# Mutating a nanobody against a DUF3850 domain-containing protein

A methionine near the start of a helix is the landmark of this site on the target, a DUF3850 domain-containing protein. A phenylalanine follows it, and the surrounding helix, strands and loops present a mixture of charged, polar and aromatic side chains. The binder is a nanobody. All structures and binding outcomes here are computational estimates, and none has been measured.

Target sequence: MCTVHELKIGPMFFSEVLSGNKKAEFRINDREFKCGDFLMLREWEGEYTGNQFIVRITHILEVSNLVSDCSNWVMLSIEPINDQSASVKG

Starting nanobody: EVQLVESGGGLVQPGRSLTLSCAASGFTISGYLTGWYRQAPGKQRELVAAIRGGSTNYADSVKGRFTISRDNAKNSIYLQMNSLRPEDTALYYCAAEEEPIPFTYWGQGTQVTVSS

Co-folded model of the target and the binder:
Amino acid sequence: MCTVHELKIGPMFFSEVLSGNKKAEFRINDREFKCGDFLMLREWEGEYTGNQFIVRITHILEVSNLVSDCSNWVMLSIEPINDQSASVKG
Amino acid sequence: EVQLVESGGGLVQPGRSLTLSCAASGFTISGYLTGWYRQAPGKQRELVAAIRGGSTNYADSVKGRFTISRDNAKNSIYLQMNSLRPEDTALYYCAAEEEPIPFTYWGQGTQVTVSS
């Protein structure tokens, strides 16, 4: 069973995901991310803008084991779901 | 105190060029995604160009005409705007964003007006 995790993302990095330039998310693992899960990236600029984009987690690097003072951080490799465009939540 | 200060805006004729500059203080831009947004009257603010670590992103409407660059030693970013059109008339904002915190630093804006 794959889980969909909702995350806030700023407008500049949201655009980087949409363009394909940004292929990873650096996050505290506060919700048990697993490979095959999805991220619903919701654009946030002091409030939700209404734009969102779904990506799939393809790989997880546990950073906390490699860098001191990075307790419970992970690097999530991500890829877009096919046939998706940024959508307005509606 | 974090500040982004834009300069280089002005009134220019169609087909001419302008260079915008943005000086950052209170933080080091090298770790940030930095770039330019613009907002024309009655329109929503839109991305123009962004740069981080040698990776760039441009709005389709400016590709081939605008070039973003960054000078980490001067803690500054630049926007070279060539072949300016009346549709490029807008208030141009410098912006910086750090992940994972969804918080964007904005400048005050510099006006670019393209008209005969």
């Amino acid at each position: 069973m794959c889980t969909v995790h909702e995350l806030k993302i700023g407008p500049m990095f949201f655009s980087e995901v949409l363009s394909g330039n940004k292929k990873a998310e650096f996050r505290i693992n506060d919700r048990e991310f697993k490979c095959g899960d999805f991220l619903m990236l919701r654009e946030w600029e002091g409030e939700y803008t209404g734009n969102q984009f779904i990506v799939r987690i393809t790989h997880i690097l546990e950073v906390s084991n490699l860098v001191s003072d990075c307790s419970n951080w992970v690097m999530l490799s991500i890829e877009p779901i096919n046939d998706q465009s940024a959508s307005v939540k509606g | 105190e974090v500040q982004l200060v834009e300069s280089g805006g002005g009134l220019v004729q169609p087909g001419r060029s302008l260079t915008l500059s943005c000086a950052a203080s209170g933080f080091t831009i090298s770790g940030y995604l930095t770039g330019w947004y613009r907002q024309a009257p009655g329109k929503q603010r839109e991305l123009v160009a962004a740069i981080r670590g040698g990776s760039t992103n441009y709005a389709d409407s400016v590709k081939g005409r605008f070039t973003i660059s960054r000078d980490n030693a001067k803690n500054s970013i630049y926007l070279q705007m060539n072949s300016l059109r009346p549709e490029d008339t807008a208030l141009y904002y410098c912006a910086a964003e750090e992940e994972p915190i969804p918080f964007t630093y904005w400048g005050q804006g510099t006006q670019v007006t393209v008209s005969s």

Numbering runs sequentially along each chain, without an antibody scheme. In the starting model, the nanobody gathers Leu33, Tyr37, Ala95, Glu97 and Thr104 around that methionine, the target's Met12. CDR2 reaches the target's Phe13, Glu16 and Asn21, CDR3 extends over the neighbouring strands, and framework residues Arg45 and Trp106 meet the target's Glu45. Each round mutates the running best, initially this design.

## Round 1: E97R

With E97R in CDR3, predicted affinity is far lower. The nanobody's Glu97 lies against the target's Gly10, Met12 and Phe13 and hydrogen bonds to the backbone of the latter two. Backbone NH groups at the start of a helix are natural partners for a carboxylate, and arginine probably fails because it cannot accept those bonds. The variant cannot be placed reliably, and it is dropped.

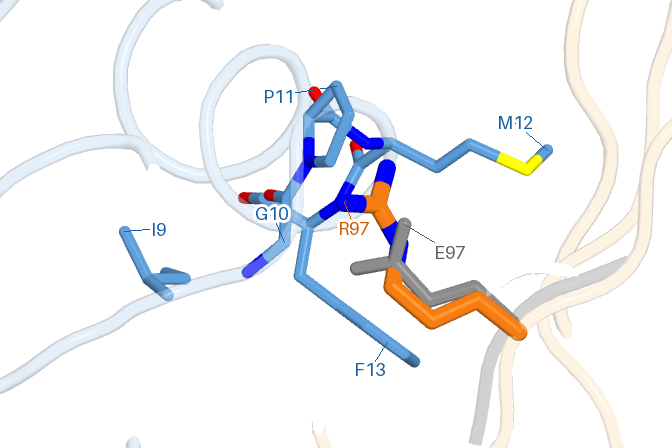
E97R laid onto the earlier design's pose, with the old side chain in gray, the new one in orange and target residues, including Gly10, Met12 and Phe13, in blue. Throughout, dashed lines are the polar contacts of just the one model drawn; the text follows the consensus of the predictions, so the two can differ.

## Round 2: L33V and E99D

Pairing L33V in CDR1 with E99D in CDR3 makes the modelled interaction much weaker. The nanobody's Leu33 rests against the target's Met12, Phe13 and Glu16, while its Glu99 touches the target's Phe13 and forms a salt bridge with Lys22, close to the like-charged Glu25. Both mutations preserve chemical character but shorten the side chain, so lost reach is a plausible cause. No dependable pose emerges, and neither mutation can be blamed individually.

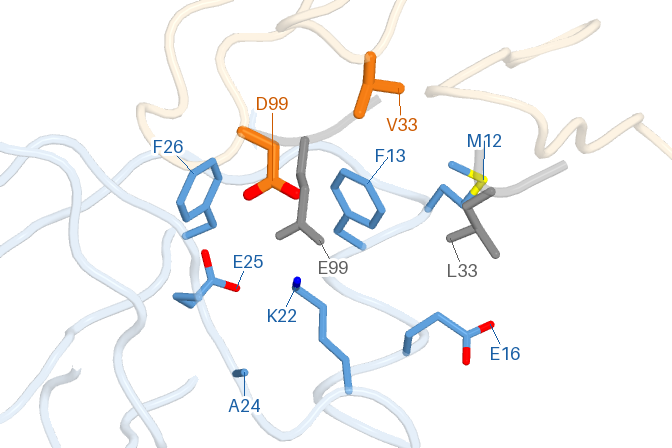
L33V and E99D, with target residues including Met12, Phe13, Glu16 and Lys22.

## Round 3: G35V and E97H

The combination of G35V in CDR1 and E97H in CDR3 scores far below the running best. The nanobody's Gly35 only grazes the target's Met12, and a branched valine might crowd that spot. Histidine is also unlikely to reproduce the glutamate's hydrogen bonds to the target backbone. Either could contribute, but the variant's placement is too uncertain to tell.

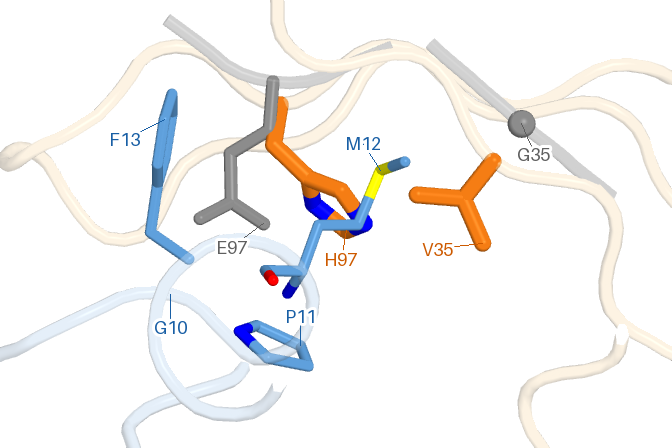
G35V and E97H laid onto the earlier design's pose, beside the target's Gly10, Pro11, Met12 and Phe13.

## Round 4: L33Y and E99Q

L33Y together with E99Q is predicted to be very harmful. Tyrosine puts a large ring where leucine fits against the target helix. Glutamine keeps the glutamate's length but gives up the charge that pairs with the target's Lys22. Crowding, the missing salt bridge or both may be responsible, though there is no trustworthy model of the new contacts.

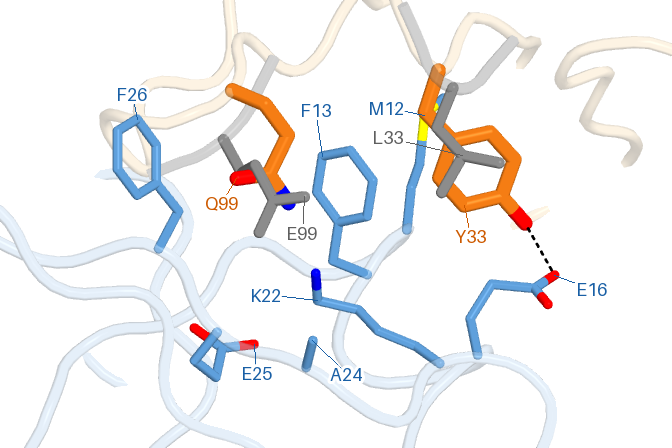
L33Y and E99Q, with target residues including Met12, Phe13, Lys22 and Glu25.

## Round 5: E97Y

E97Y on its own leaves predicted affinity far lower, and the nanobody has no well-defined position on the target. Tyrosine might seem a fair neighbour for the target's Met12 and Phe13, but it removes the carboxylate that engages their backbone. Arginine, histidine and tyrosine are all bulkier than glutamate and lack its negative charge, so both fit and chemistry may matter here.

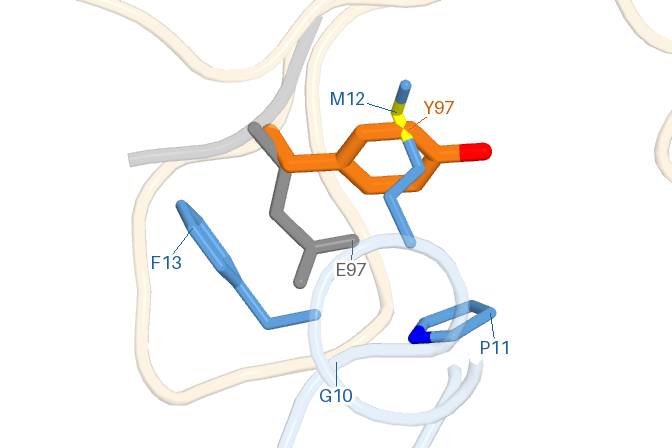
E97Y laid onto the earlier design's pose, near the target's Gly10, Pro11, Met12 and Phe13.

## Round 6: N57G

The modelled interaction gets much weaker with N57G in CDR2. The nanobody's Asn57 hydrogen bonds to the target's Glu16, and glycine has no side chain to do so. It may also loosen the loop, although the pose is too doubtful to check. The starting design remains the running best.

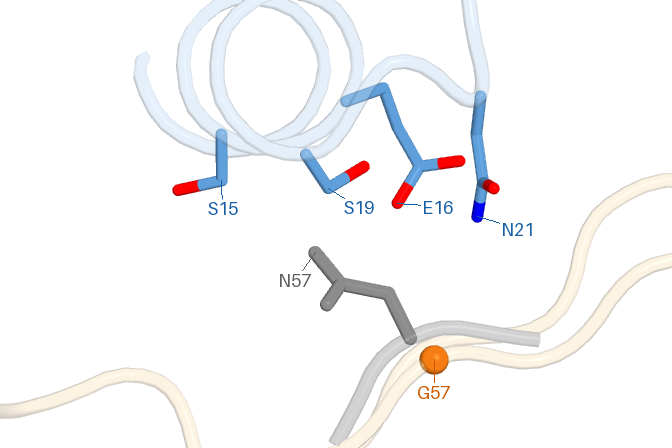
N57G laid onto the earlier design's pose, alongside the target's Ser15, Glu16, Ser19 and Asn21.

## Round 7: N57R and I101F

With N57R in CDR2 and I101F in CDR3, predicted affinity is higher. The nanobody's Arg57 forms a salt bridge with the target's Glu16, hydrogen bonds to Ser15 and lies along the helix as far as Ser19. A hydrogen bond from the nanobody's Thr56 backbone to the target's Asn21 is lost.

Neither isoleucine nor phenylalanine at nanobody position 101 holds a consistent contact in these models. A long, positive side chain facing an acidic, polar helix surface is thus the likelier explanation, though the mutations are not tested apart. Both are carried forward.

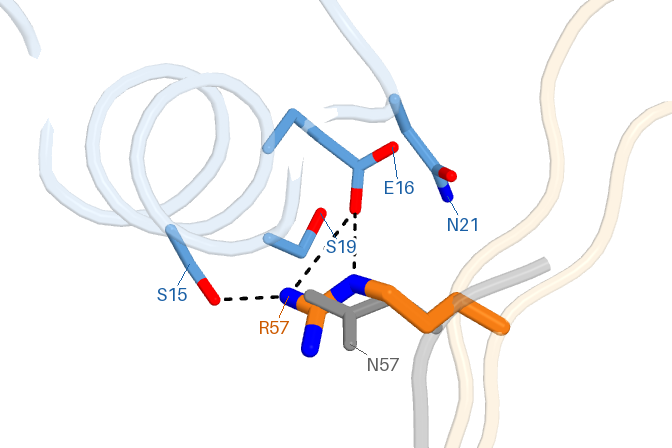
N57R with the target's Ser15, Glu16, Ser19 and Asn21.

## Round 8: T34M and P102T

Adding T34M in CDR1 and P102T in CDR3 is predicted to be helpful. Nanobody residue 34 only brushes the target's Met12, before and after. The nanobody's Pro102 sits against the target's Lys8, Ile9 and Trp44, whereas Thr102 makes no lasting contact, and its neighbour Phe101 now settles onto the target's Ile9 and Gly10.

Removing the proline may let the loop present that aromatic ring, though an internal effect of Met34 cannot be excluded. Meanwhile the nanobody's Pro100 leaves the target's Arg27, and its Arg52 approaches the target's like-charged Lys22. Both mutations join the running best.

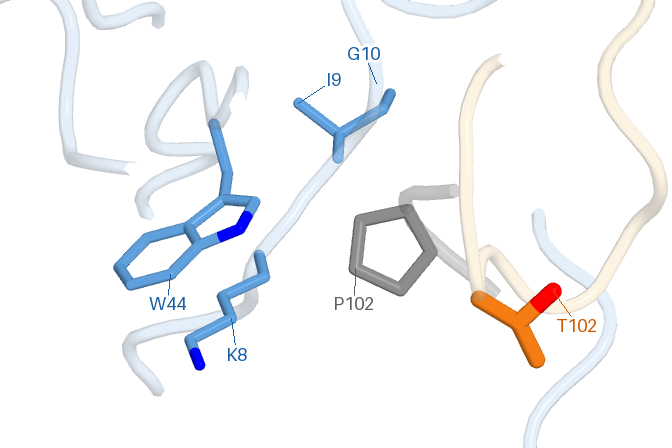
P102T with the target's Lys8, Ile9, Gly10 and Trp44.

## Round 9: I29V and P100G

I29V in CDR1 with P100G in CDR3 scores below the running best. Nanobody position 29 has no regular contact in either form. Replacing Pro100 removes its contact with the target's Trp73, and the nanobody's Phe101 comes away from the target's Ile9 and Gly10. Neither a new contact between the nanobody's Thr102 and the target's Lys8 nor the separation of its Arg52 from the target's Lys22 appears to compensate. The pair is set aside.

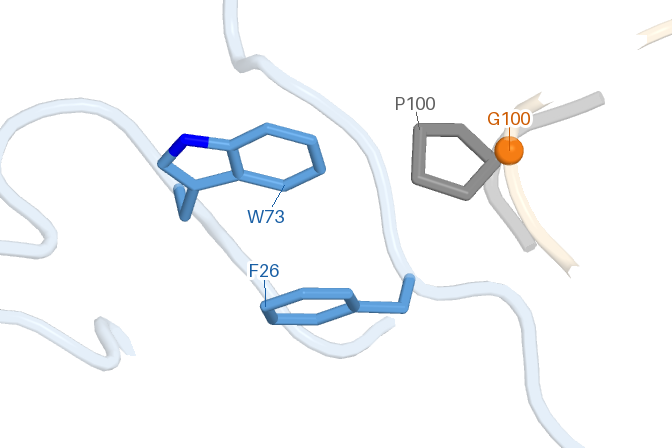
P100G with the target's Phe26 and Trp73.

## Round 10: S30G and T102P

S30G in CDR1 and the reversion T102P leave predicted affinity about the same. Nanobody residue 30 stays out of the interface. The restored Pro102 regains the target's Lys8, Ile9 and Trp44, and Pro100 regains the target's Arg27, but the nanobody's Phe101 loses the target's Ile9, Gly10 and Trp44.

The loop seems to have alternative ways of covering this patch, using either proline or phenylalanine. That is a reason not to credit round 8 to P102T alone. The running best keeps Ser30 and Thr102.

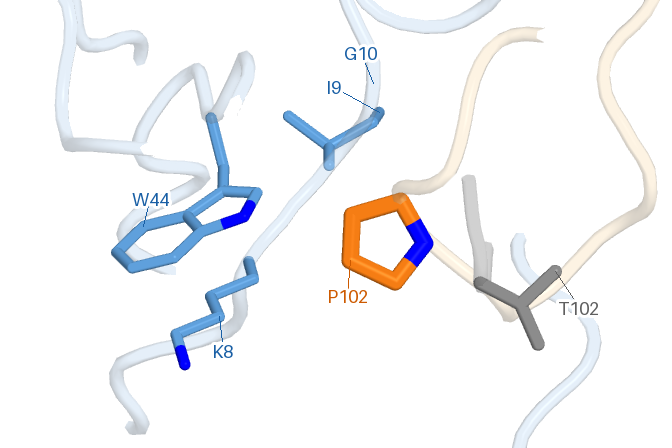
T102P with the target's Lys8, Ile9, Gly10 and Trp44.

## Round 11: S30G and P100G

When S30G is combined with P100G, the modelled interaction gets weaker. Nanobody position 30 again makes no consistent contact, and Gly100 gives up the target's Trp73 for a glancing touch on Phe26. The nanobody's Phe101 lifts off the target's Ile9, Gly10 and Trp44, while its Thr102 picks up the target's Lys8. Suspicion falls on P100G, which this variant shares with round 9, and neither mutation is kept.

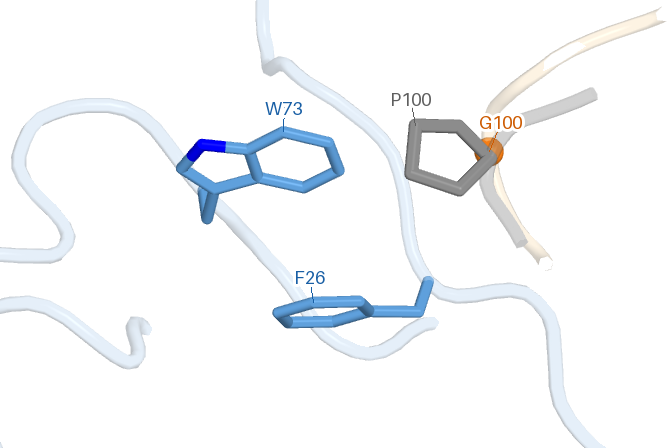
P100G beside target residues Phe26 and Trp73.

## Round 12: P100G

P100G alone is predicted to be harmful, so it needs no partner to produce a loss. Contact with the target's Trp73 disappears again, the nanobody's Phe101 leaves the target's Ile9 and Gly10, and its Arg57 sits less snugly by the target's Ser15. The nanobody's Glu97 and Thr102 gain contacts with the target's Pro11 and Lys8, respectively. Proline probably offers both a ring to lay against tryptophan and a stiff backbone that positions the next residue. It stays.

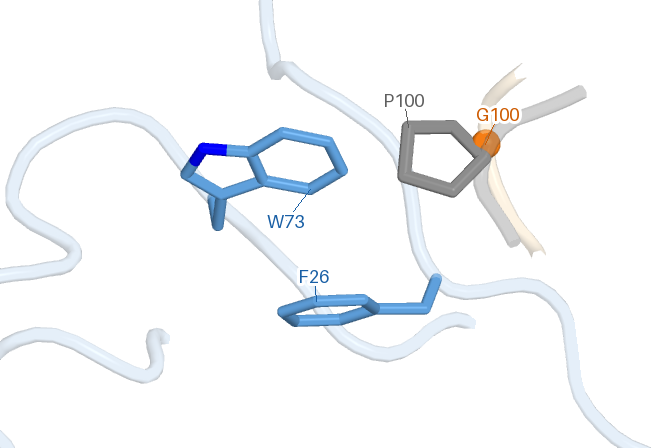
The single mutation P100G, with the target's Phe26 and Trp73.

## Round 13: Y32W

Y32W in CDR1 scores above the running best and is carried forward. Neither tyrosine nor tryptophan here makes a persistent contact with the target, so the contacts do not explain the gain. The larger ring could help support the binding loops, but that is conjecture.

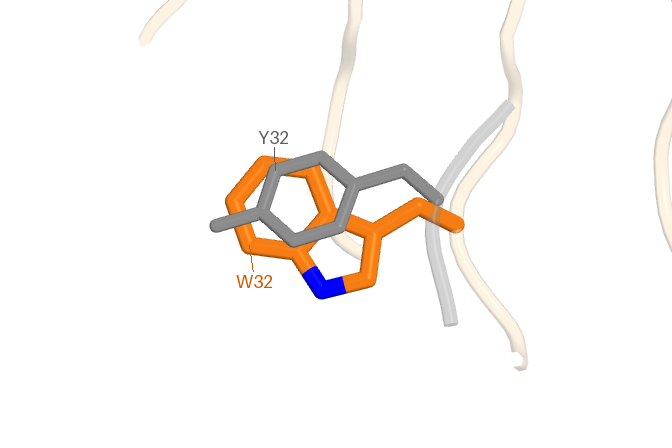
Y32W, with no target residue close enough to be drawn.

## Round 14: R57H and F101M

Predicted affinity is far lower with R57H and F101M. In the running best, Arg57 spans the target's Ser15, Glu16, Ser19 and Asn21, with hydrogen bonds to the serines and a salt bridge to the glutamate. Histidine, shorter and mostly neutral, reaches only the target's Asn21, to which it hydrogen bonds.

The nanobody's Phe101 covers the target's Lys8, Ile9, Gly10 and Trp44, whereas Met101 holds none of them, leaving the adjacent Thr102 to touch the target's Lys8. Separate patches are eroded at once, so the loss cannot be apportioned. Both mutations are discarded.

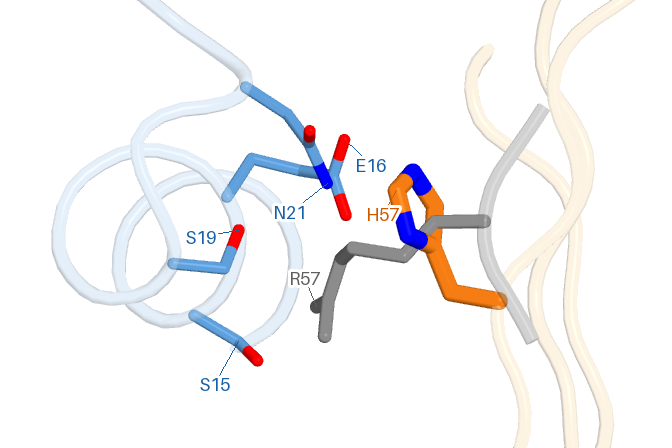
R57H with the target's Ser15, Glu16, Ser19 and Asn21.

## Round 15: F101N

F101N by itself makes the modelled interaction much weaker, and no reliable arrangement of the complex results. A small polar amide is presumably a poor substitute for a ring lying over the target's Ile9, Gly10 and Trp44. Isoleucine serves at this position in the starting nanobody, but there Pro102 covers the patch, so reliance on Phe101 may depend on its neighbour. The phenylalanine is retained.

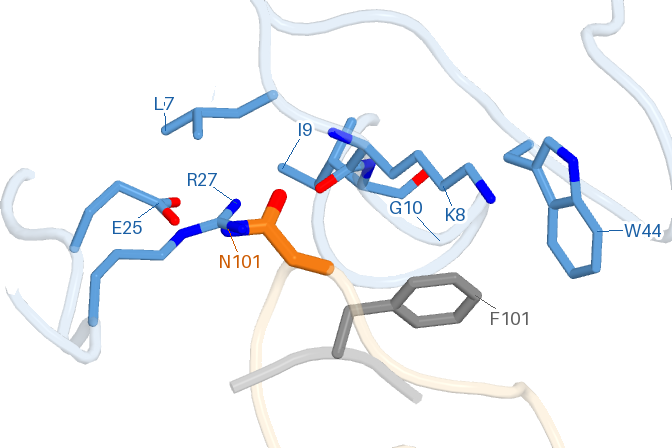
F101N laid onto the earlier design's pose, with target residues including Lys8, Ile9, Gly10 and Trp44.

## Round 16: E99S

E99S in CDR3 scores far below the running best and is dropped. The nanobody's Glu99 lies against the target's Phe13 and Phe26, pairs with Lys22 and hydrogen bonds to the Phe26 backbone. Serine probably lacks both the reach and the charge, though its own contacts cannot be modelled with confidence. This agrees with the paired mutations of rounds 2 and 4, where aspartate sacrifices length and glutamine sacrifices charge.

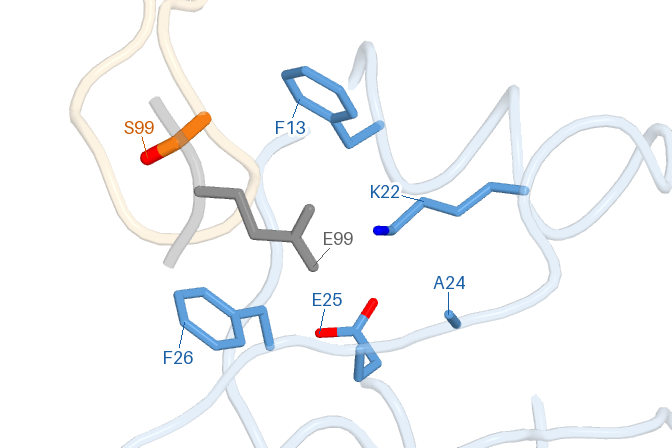
E99S with target residues including Phe13, Lys22, Glu25 and Phe26.

## The design with Y32W, T34M, N57R, I101F and P102T

The overall best is the design from round 13. Its predicted affinity is far higher than that of the start, and its modelled interface is moderately confident.

Final nanobody: EVQLVESGGGLVQPGRSLTLSCAASGFTISGWLMGWYRQAPGKQRELVAAIRGGSTRYADSVKGRFTISRDNAKNSIYLQMNSLRPEDTALYYCAAEEEPFTFTYWGQGTQVTVSS

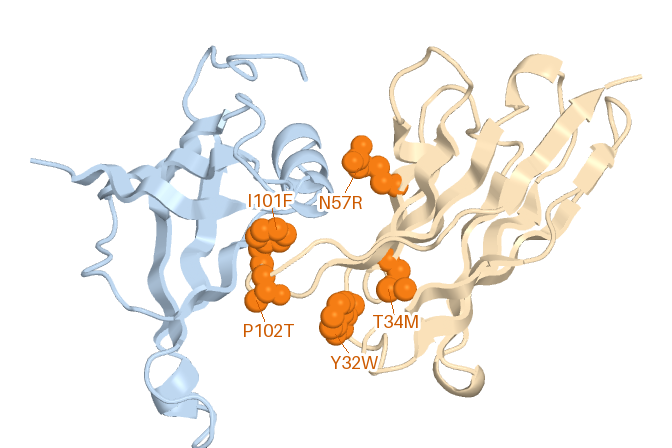
The whole final complex, with the target in pale blue, the nanobody in pale orange and the side chains that differ from the start as orange spheres.

## What this target wants from a binder

The predictions favor a snug, largely nonpolar surround for the target's Met12, supplied here by the nanobody's Leu33, Tyr37, Ala95 and Thr104. Beside it they favor glutamate at binder position 97, accepting hydrogen bonds from the start of the target helix, and at 99, reaching the target's Lys22 and Phe26 backbone despite the nearby Glu25.

On the flanks, the best models put arginine at binder position 57 against the target's Glu16 and neighbouring serines, and proline at 100 against the target's Trp73. They also lay a ring over the target's Ile9 and Trp44, either the binder's Phe101 or, about equally in the one reversion tested, Pro102. Tryptophan is favored at binder position 32 for reasons the contacts leave open. The salt bridge from the binder's Arg45 to the target's Glu45 persists but is untested.

The predictions argue against replacing either CDR3 glutamate at 97 or 99, putting glycine at binder position 57 or 100, and exchanging an engaged Phe101 for a small polar residue. Resizing the binder's Leu33 also looks risky, as do G35V, R57H and F101M, although that evidence comes only from paired mutations.